Sixteen-letter shorthand aside, how an antibody fits a DUF4325 domain

The starting design is an antibody Fv whose heavy and light chains sit against a mostly looped surface of a DUF4325 domain-containing protein from Gammaproteobacteria.

Target: MITRLVASLMKTLKIGSEFSKVPRGRYRTDGTASGERFREDFLRKRLSLLSAGEKLQIVIDDDVEGYGSSFLVEGFAGMVKYGYMHANELLSKIEIKIY

Starting design: VH: QVQLVESGGGVVQPGRSLRLSCAASGFTSNVYRMHWVRQAPGKGLEWVAVIKLRSGKKYYADSVKGRFTISRDNSKNTLYLQMNSLRAEDTAVYYCARASILSIFVDIYIDIWGQGTMVTVSS VL: DIQMTQSPSTLSASVGDRVTITCRASQSIFDDLAWYQQKPGKAPKLLIYKANTLYSGVPLRFSGSGSGTEFTLTISSLQPDDFATYYCQQNFPPYTFGQGTKVEIK

In silico complex, binder last:
């Protein structure tokens, strides 16, 4: 029971409830809700916990008041920009859920 | 063809109510953030309200909080603005607007506007 | 709340002129800025988002620049279709618009 619940939580990332209701800014120096912080401290960690063939469901409209453009680019496209993975690999590992 | 068409505008006395409608076609409106923006005659644009995607959470400009309600009927692909306790300063053309969503990287900004519907509040 | 101040409020220009419109935010809005064009009796149209990215179908003579608190919209060679009012907007809650800049024929 508890193990199944924990595994379910590790497969879903709700940006609004787990990271910020107002994700904005590009780099850590822009504030605590930046794309860099989201990528490095949340997205990369959660992707590293996936088993082969699993996807990380990313819920984008759960309690989020708005998204900054730089957050989205630095948070997601930054995975490719900084060489953590190829675009095709990223797309195969994530599933955007509105909610 | 993506289109937004507003209706329901008119002339009303202060204190009265109106309901505006915005019919969406060419896209499914419940997967976009939908906005109302108004423009008083000869003045600039003023943001009024937004309704979020499927969650339906709503945010309002301070000038209309408690008086206006944004809503959506997904079965009719239609957005509404219920305007209660109307004041002379609410006189404006009211635009319905769609916030754009791009592929995997969601960008939220207004890309499609309706033609507007005029609301006049006068005694 | 954030205030968005445009300058000038009105400018007169001729076809072929280079036109620059400025938008200033009362505090940093990063690059969360959009530019719109509006002609009399018509709805606004999106020109620029993310401060400097042209929206699909917008002529290349339009460009945007800036970040933080200072932004510019530039029309490199004004065309007859460009006489209009231009608005900047913080494209992040509370979605505040500038007061507008009217570009008139000289």
């Amino acid at each position: 029971m508890i193990t199944r619940l924990v595994a379910s939580l590790m497969k879903t990332l709700k940006i609004g409830s787990e990271f910020s209701k107002v994700p904005r800014g590009r780099y850590r120096t822009d504030g605590t809700a930046s794309g860099e912080r989201f990528r490095e401290d949340f997205l990369r960690k959660r992707l590293s916990l996936l088993s082969a063939g699993e996807k990380l469901q990313i819920v984008i409209d759960d309690d989020v008041e708005g998204y900054g453009s730089s957050f989205l680019v630095e948070g997601f496209a930054g995975m490719v920009k900084y060489g953590y993975m190829h675009a095709n690999e990223l797309l195969s590992k994530i599933e955007i859920k509105i909610y | 063809q993506v289109q937004l068409v507003e209706s329901g505008g008119g002339v009303v006395q202060p204190g009265r109510s109106l309901r505006l409608s915005c019919a969406a076609s060419g896209f499914t409106s419940n997967v976009y953030r939908m906005h109302w923006v108004r423009q008083a005659p000869g003045k600039g644009l003023e943001w009024v309200a937004v309704i979020k995607l499927r969650s339906g959470k709503k945010y309002y400009a301070d000038s209309v909080k408690g008086r206006f309600t944004i809503s959506r009927d997904n079965s009719k692909n239609t957005l509404y603005l219920q305007m209660n306790s109307l004041r002379a300063e609410d006189t404006a053309v009211y635009y319905c607007a769609r916030a754009s969503i791009l592929s995997i990287f969601v960008d939220i900004y207004i890309d499609i506007w309706g033609q507007g519907t005029m609301v006049t509040v006068s005694s | 709340d954030i205030q968005m101040t445009q300058s000038p409020s009105t400018l007169s220009a001729s076809v072929g002129d280079r036109v620059t419109i400025t938008c200033r935010a009362s505090q940093s809005i990063f690059d969360d800025l959009a530019w719109y064009q509006q002609k009399p009796g018509k709805a606004p149209k999106l020109l620029i988002y993310k401060a400097n990215t042209l929206y699909s179908g917008v002529p290349l003579r339009f460009s945007g620049s800036g970040s933080g608190t200072e932004f510019t919209l530039t029309i490199s060679s004004l065309q007859p279709d460009d006489f209009a009012t231009y608005y900047c907007q913080q494209n992040f809650p509370p979605y505040t618009f500038g007061q507008g800049t009217k570009v008139e024929i000289k």

All structures and binding effects here are computed, not measured in a laboratory. Numbering runs sequentially along each chain. Antibody residues are marked heavy or light, and unmarked residues belong to the target.

The heavy chain brings positive charge to an acidic loop: heavy Arg33 and Lys52 form salt bridges with Asp61, and heavy Lys57 with Asp63. Light Asp31 and Asp32 pair with Arg26 and Arg24, while light Phe30 and Phe92 lie against the neighbouring loops. Each variant is compared with the parent, the best design so far.

How would the binder fare with heavy Arg54→Tyr/Tyr59→Trp/Asp107→Ile and light Asp31→Glu? Likely better, so this becomes the parent. Heavy Tyr54 rests on Tyr99, which the arginine only grazed. The broader heavy Trp59 covers Val64 as well as Glu65, and heavy Ile107 settles against Ser69. Light Glu31 keeps the hydrogen bond to Ser70 but lacks the Arg26 salt bridge in this model. Closer packing may explain the gain, though no single replacement can claim it.

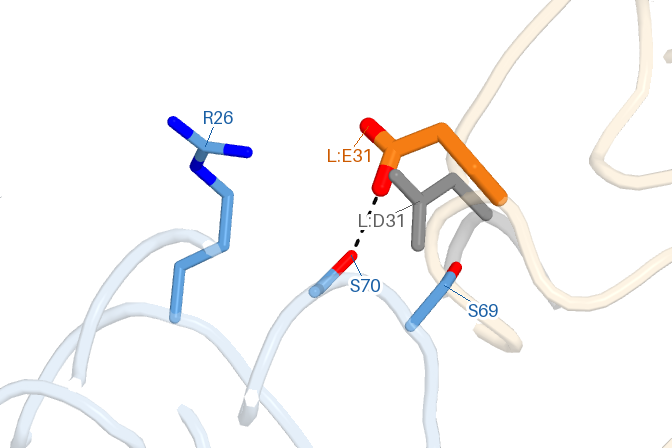
Light Asp31→Glu beside Arg26, Ser69 and Ser70, with the old side chain gray, the new one orange and target residues blue. Each close-up shows one of several predicted models, with close polar atoms joined by dashes; the discussion ignores those that don't recur across predictions.

Does heavy Lys52→Arg/Trp59→Tyr/Val106→Gly with light Phe30→Tyr impair binding? Yes, severely in the prediction, which finds no reliable pose. In the parent, heavy Lys52 grips Asp61, heavy Val106 touches Ile60 and Ile98, and light Phe30 covers Arg24, Gly25 and Asp30. Glycine strips away a hydrophobic side chain, and even the conservative replacements may fit poorly.

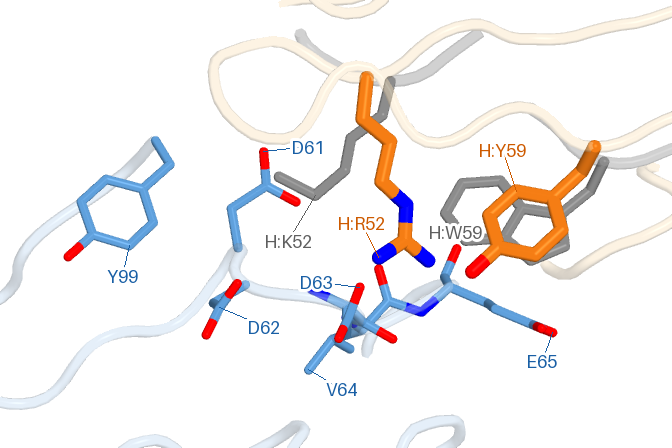
Heavy Lys52→Arg/Trp59→Tyr near Asp61 through Glu65 and Tyr99.

Is heavy Tyr54→Phe with light Asp32→Phe/Pro93→Val harmful or helpful? Very harmful, by prediction, with the placement left uncertain. Light Asp32 pairs with Arg24 and hydrogen-bonds to Ser69, and a phenyl ring can do neither. That is a plausible cause, though light Pro93, against Glu65 and Gly66, changes too.

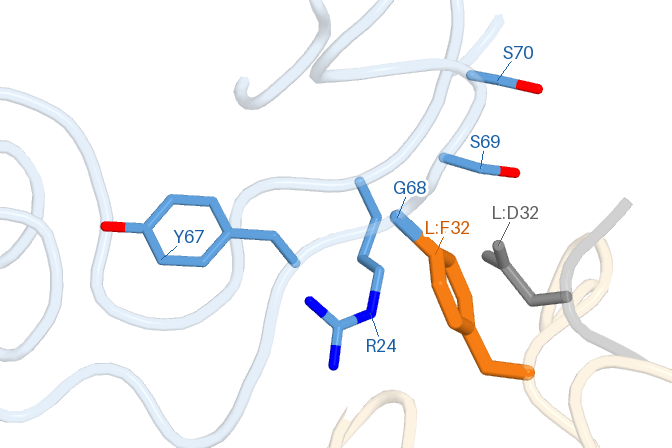
Light Asp32→Phe near Arg24, Gly68 and Ser69.

Good or bad for binding: heavy Ser55→Ala/Tyr109→Ser with light Ile29→Phe/Asn91→His? Bad, the model says. Only light Ile29 has a steady contact in the parent, packing against Arg24, and phenylalanine scarcely reaches that residue. Light Asp32 and Gln90 also lose their bonds to Arg24. The bulkier ring may disturb this corner, and new packing by heavy Ile104 and Ile107 evidently does not compensate.

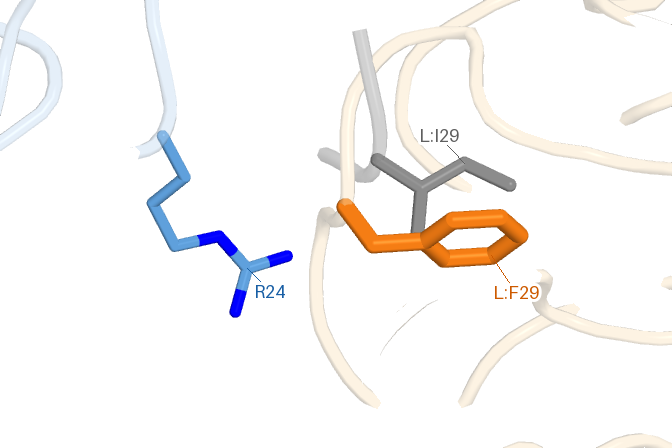
Light Ile29→Phe beside Arg24.

Does the binder do better with heavy Ile107→Pro and light Phe30→Lys/Glu31→Ile/Asp32→Glu? No, it is predicted to do far worse, without a dependable pose. Three consecutive light-chain contacts change at once. Lysine puts positive charge near Arg24, isoleucine cannot make the side-chain bond to Ser70, and glutamate may be too long for the position beside Ser69.

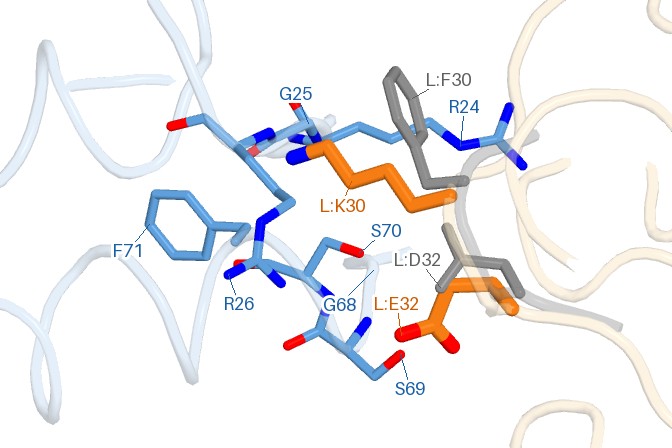
Light Phe30→Lys/Asp32→Glu, laid onto the parent's pose, near Arg24, Arg26 and Ser69.

Were the binder to carry heavy Arg33→Met/Lys52→Arg and light Phe30→Leu/Pro93→Tyr, how would it fare? Likely far worse, and the model cannot place it with confidence. Heavy Arg33 pairs with Asp61 and bonds to the backbone of Val64 and Glu65. Methionine offers similar length without the charge or hydrogen-bond donors, although the other three replacements also alter contacts.

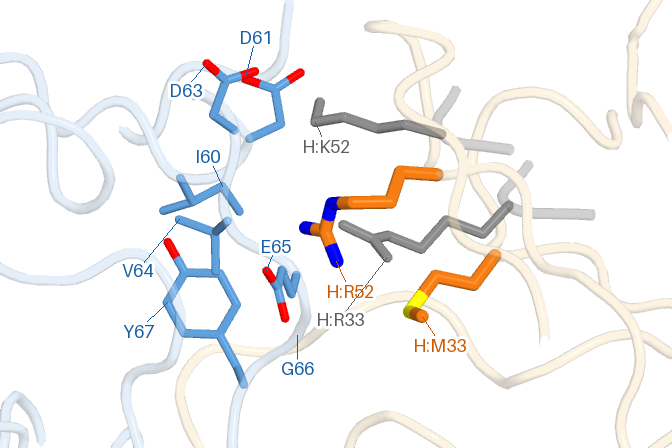
Heavy Arg33→Met/Lys52→Arg near Asp61, Val64 and Glu65.

Is binding impaired by heavy Ile107→Thr with light Lys50→Ile/Asn91→Asp/Pro93→Val? Yes, according to the prediction. Light Ile50 adds contact with Val73 and light Asp91 gains a hydrogen bond to Ser69. But heavy Thr107 and light Val93 only brush the target, and heavy Arg33 loses its bonds to Asp61 and Val64. The new contacts seem a poor trade for that grip.

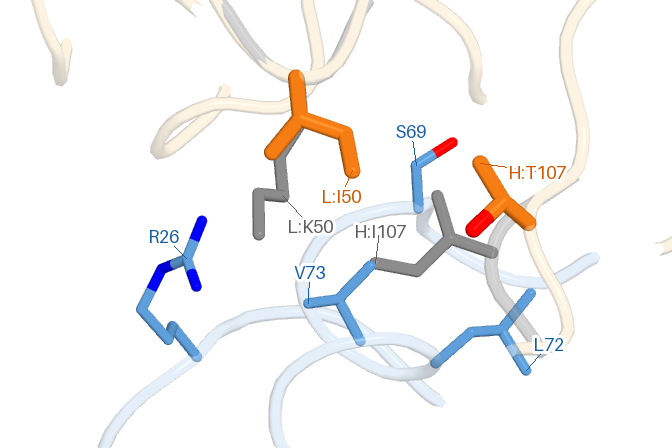
Light Lys50→Ile and heavy Ile107→Thr near Ser69, Leu72 and Val73, with the parent laid onto the new pose.

Does light Phe30→Met/Asp32→Met/Phe92→Leu harm or help the complex? It is expected to do great harm, and no convincing pose emerges. Light Phe92 spans Val22 to Arg24 and Gly66 to Gly68. Glycines leave backbone exposed, which suits a flat ring, so losing two rings along with the polar bonds of light Asp32 may remove too much.

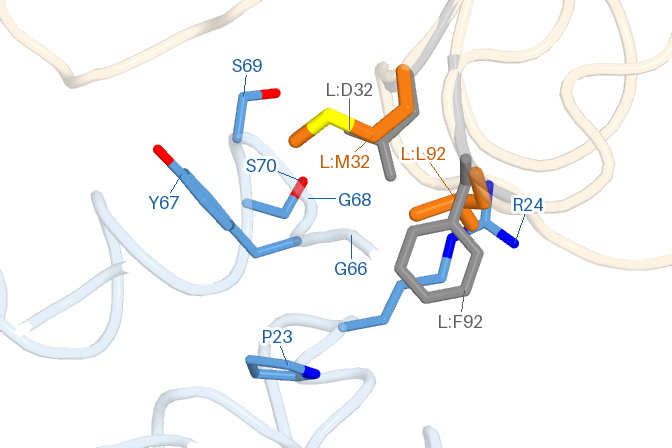
Light Asp32→Met/Phe92→Leu, laid onto the parent's pose, near Arg24 and Gly66 through Ser69.

Is heavy Ser55→Asp good or bad for binding? Good, in the prediction, and it is carried into the new parent. The serine has no lasting contact, and the aspartate only skims Asp62. The gain belongs to this one replacement, but the contacts do not explain it.

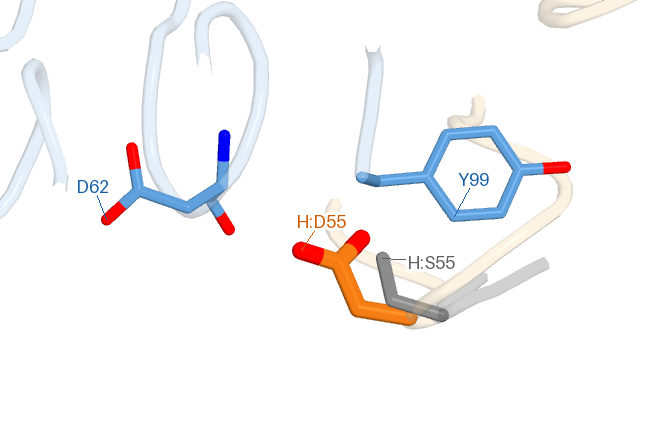
Heavy Ser55→Asp near Asp62 and Tyr99.

Does the binder hold the target better with heavy Ile101→Val/Phe105→Thr and light Phe30→Ile/Tyr95→Met? No, predicted binding is far worse. Heavy Val101 hardly reaches Ile98, heavy Thr105 keeps Val73 but loses Leu72, and light Ile30 no longer covers Arg24. Light Met95 lacks the hydroxyl that bonded to the Glu65 backbone. Smaller side chains appear to loosen several patches together.

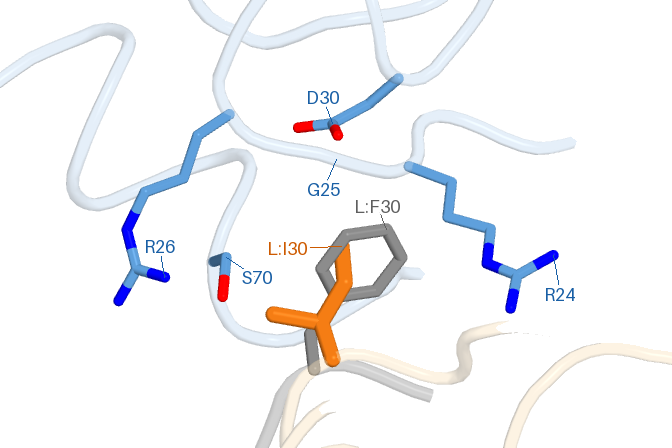
Light Phe30→Ile near Arg24, Gly25, Asp30 and Ser70.

How would heavy Lys52→Tyr/Ile107→Glu with light Glu31→Asp/Pro93→Glu compare with the parent? Likely far worse, with no trustworthy pose. Tyrosine removes a positive partner for Asp61, and light Glu93 puts negative charge by Glu65, both plausible liabilities at an acidic loop. Light Glu31, which in this parent does pair with Arg26, is also shortened.

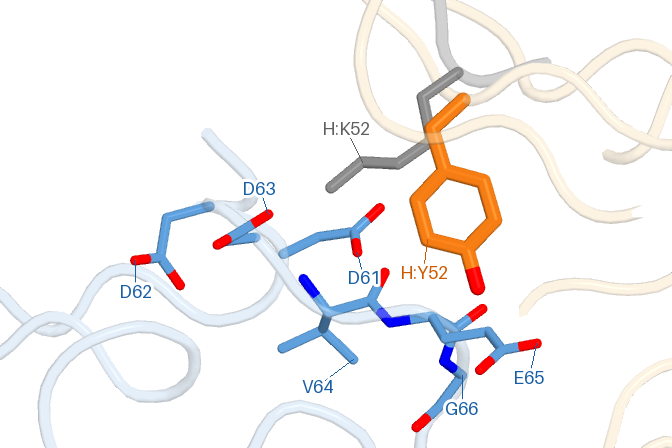
Heavy Lys52→Tyr, laid onto the parent's pose, beside Asp61 through Gly66.

Does heavy Arg33→Leu with light Ile29→Glu/Phe30→Met weaken binding? Yes, the computed loss is large and the pose unresolved. Leucine cannot form the salt bridge to Asp61, while the light replacements alter two neighbours of Arg24. Both chains may lose their footing.

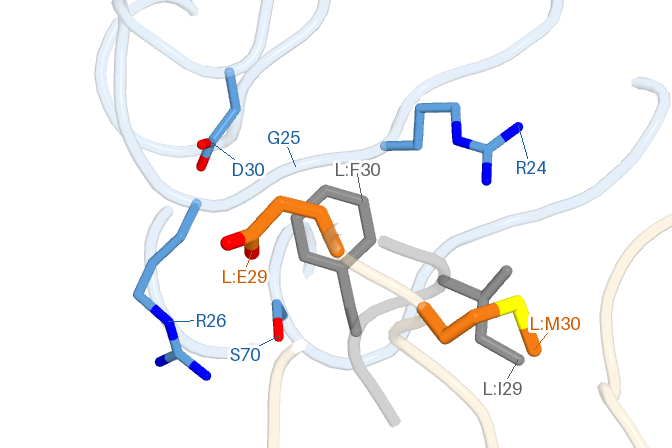
Light Ile29→Glu/Phe30→Met near Arg24, Gly25 and Asp30.

Harmful or helpful: heavy Trp59→Tyr with light Phe30→Tyr/Glu31→Asp/Phe92→Tyr? Strongly harmful in the model, which settles on no pose. Heavy Tyr59 and light Asp31 both worked in the starting design, so suspicion falls on the two added light-chain hydroxyls. They may find too little room against Arg24 and the glycines, though neither is tested alone.

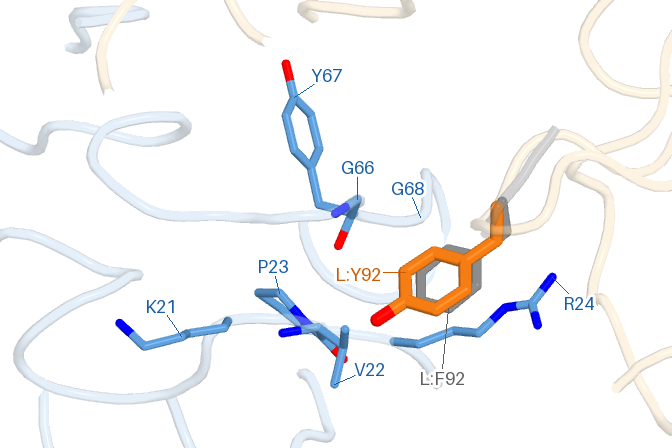
Light Phe92→Tyr, laid onto the parent's pose, near Val22, Arg24, Gly66 and Tyr67.

Good or bad for binding: heavy Ser100→Thr/Ile101→Pro/Tyr109→Trp? Good, by prediction, and all three pass to the new parent. They contribute little directly: heavy Thr100 has no steady contact, heavy Pro101 gives up Ile98, and heavy Trp109 only grazes Ser69. However, heavy Leu102 now packs against Ile60 and Asp61, and heavy Asn30 bonds to Tyr99. The third heavy-chain binding loop may be reshaped favorably, despite some contacts lost elsewhere.

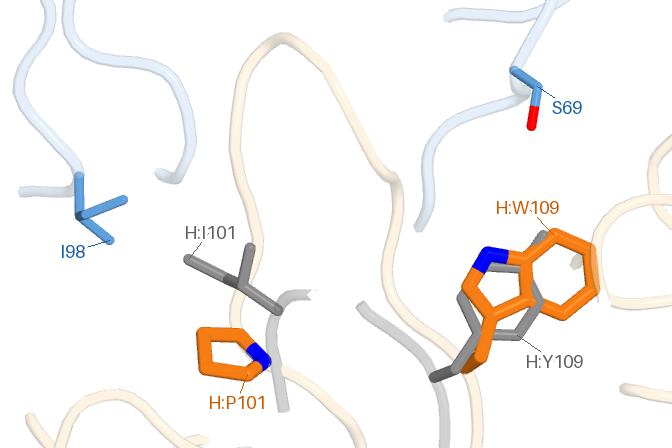
Heavy Ile101→Pro/Tyr109→Trp near Ser69 and Ile98.

Does the binder do better with heavy Arg33→Tyr? No, it is predicted to bind far worse. Tyrosine manages a hydrogen bond to Asp61 but loses the salt bridge and the backbone bonds to Val64 and Glu65. This lone replacement suggests that the site needs arginine's charge and multiple donors, which fits the methionine and leucine variants too.

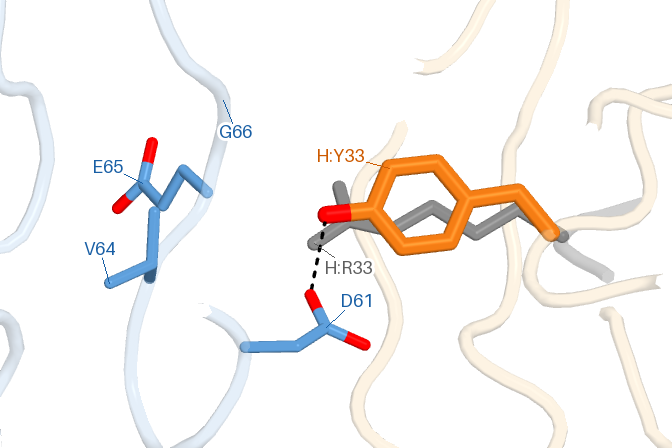
Heavy Arg33→Tyr beside Asp61, Val64 and Glu65.

Were the binder to carry heavy Lys52→Gly/Tyr54→Ile and light Tyr95→Pro, how would it fare? Likely far worse. Heavy Gly52 abandons Asp61. Heavy Ile54 still touches Tyr99 but loses tyrosine's bond to the Asp61 backbone, and light Pro95 drops the bond to Glu65. Much of the polar hold on the acidic loop disappears, which probably explains the decline.

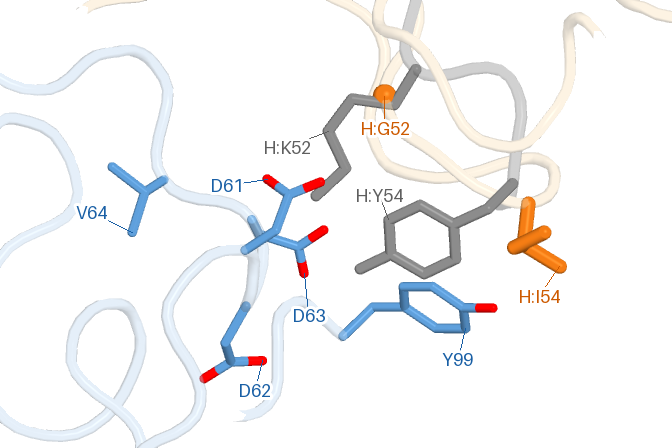
Heavy Lys52→Gly/Tyr54→Ile near Asp61, Asp63 and Tyr99.

The best design combines heavy Arg54→Tyr/Ser55→Asp/Tyr59→Trp/Ser100→Thr/Ile101→Pro/Asp107→Ile/Tyr109→Trp with light Asp31→Glu. It is predicted to bind far better than the start, with a confidently modelled interface.

Final design: VH: QVQLVESGGGVVQPGRSLRLSCAASGFTSNVYRMHWVRQAPGKGLEWVAVIKLYDGKKWYADSVKGRFTISRDNSKNTLYLQMNSLRAEDTAVYYCARATPLSIFVIIWIDIWGQGTMVTVSS VL: DIQMTQSPSTLSASVGDRVTITCRASQSIFEDLAWYQQKPGKAPKLLIYKANTLYSGVPLRFSGSGSGTEFTLTISSLQPDDFATYYCQQNFPPYTFGQGTKVEIK

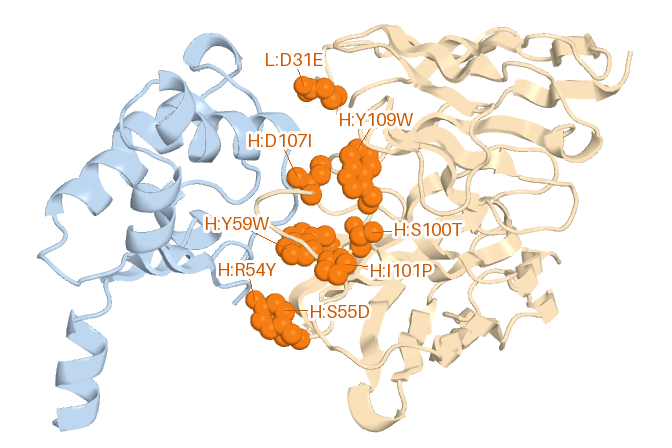
The final complex, with the target pale blue, the binder pale orange and side chains that differ from the start as orange spheres.

The predictions favor positive, hydrogen-bonding side chains against the target's acidic loop: heavy Arg33 above all, with heavy Lys52 and Lys57. They favor phenylalanines at light 30 and 92 around Arg24, and acids at light 31 and 32 facing Arg26, Ser69 and Ser70. Aromatic heavy Tyr54 and Trp59 cover Tyr99 and Val64, while hydrophobic heavy Leu102, Ile104 and Ile107 pack on the patch around Ile60, Tyr67 and Phe76. Light Pro93 and Tyr95 hold the Glu65 edge.

Avoid removing the positive charges at Asp61 or disturbing light Phe30, Asp32 and Phe92. Even similar side chains fare poorly at these light positions, though always alongside other replacements. The predicted gains come mostly from filling out loose contacts and adjusting nearby loop positions while those anchors stay in place.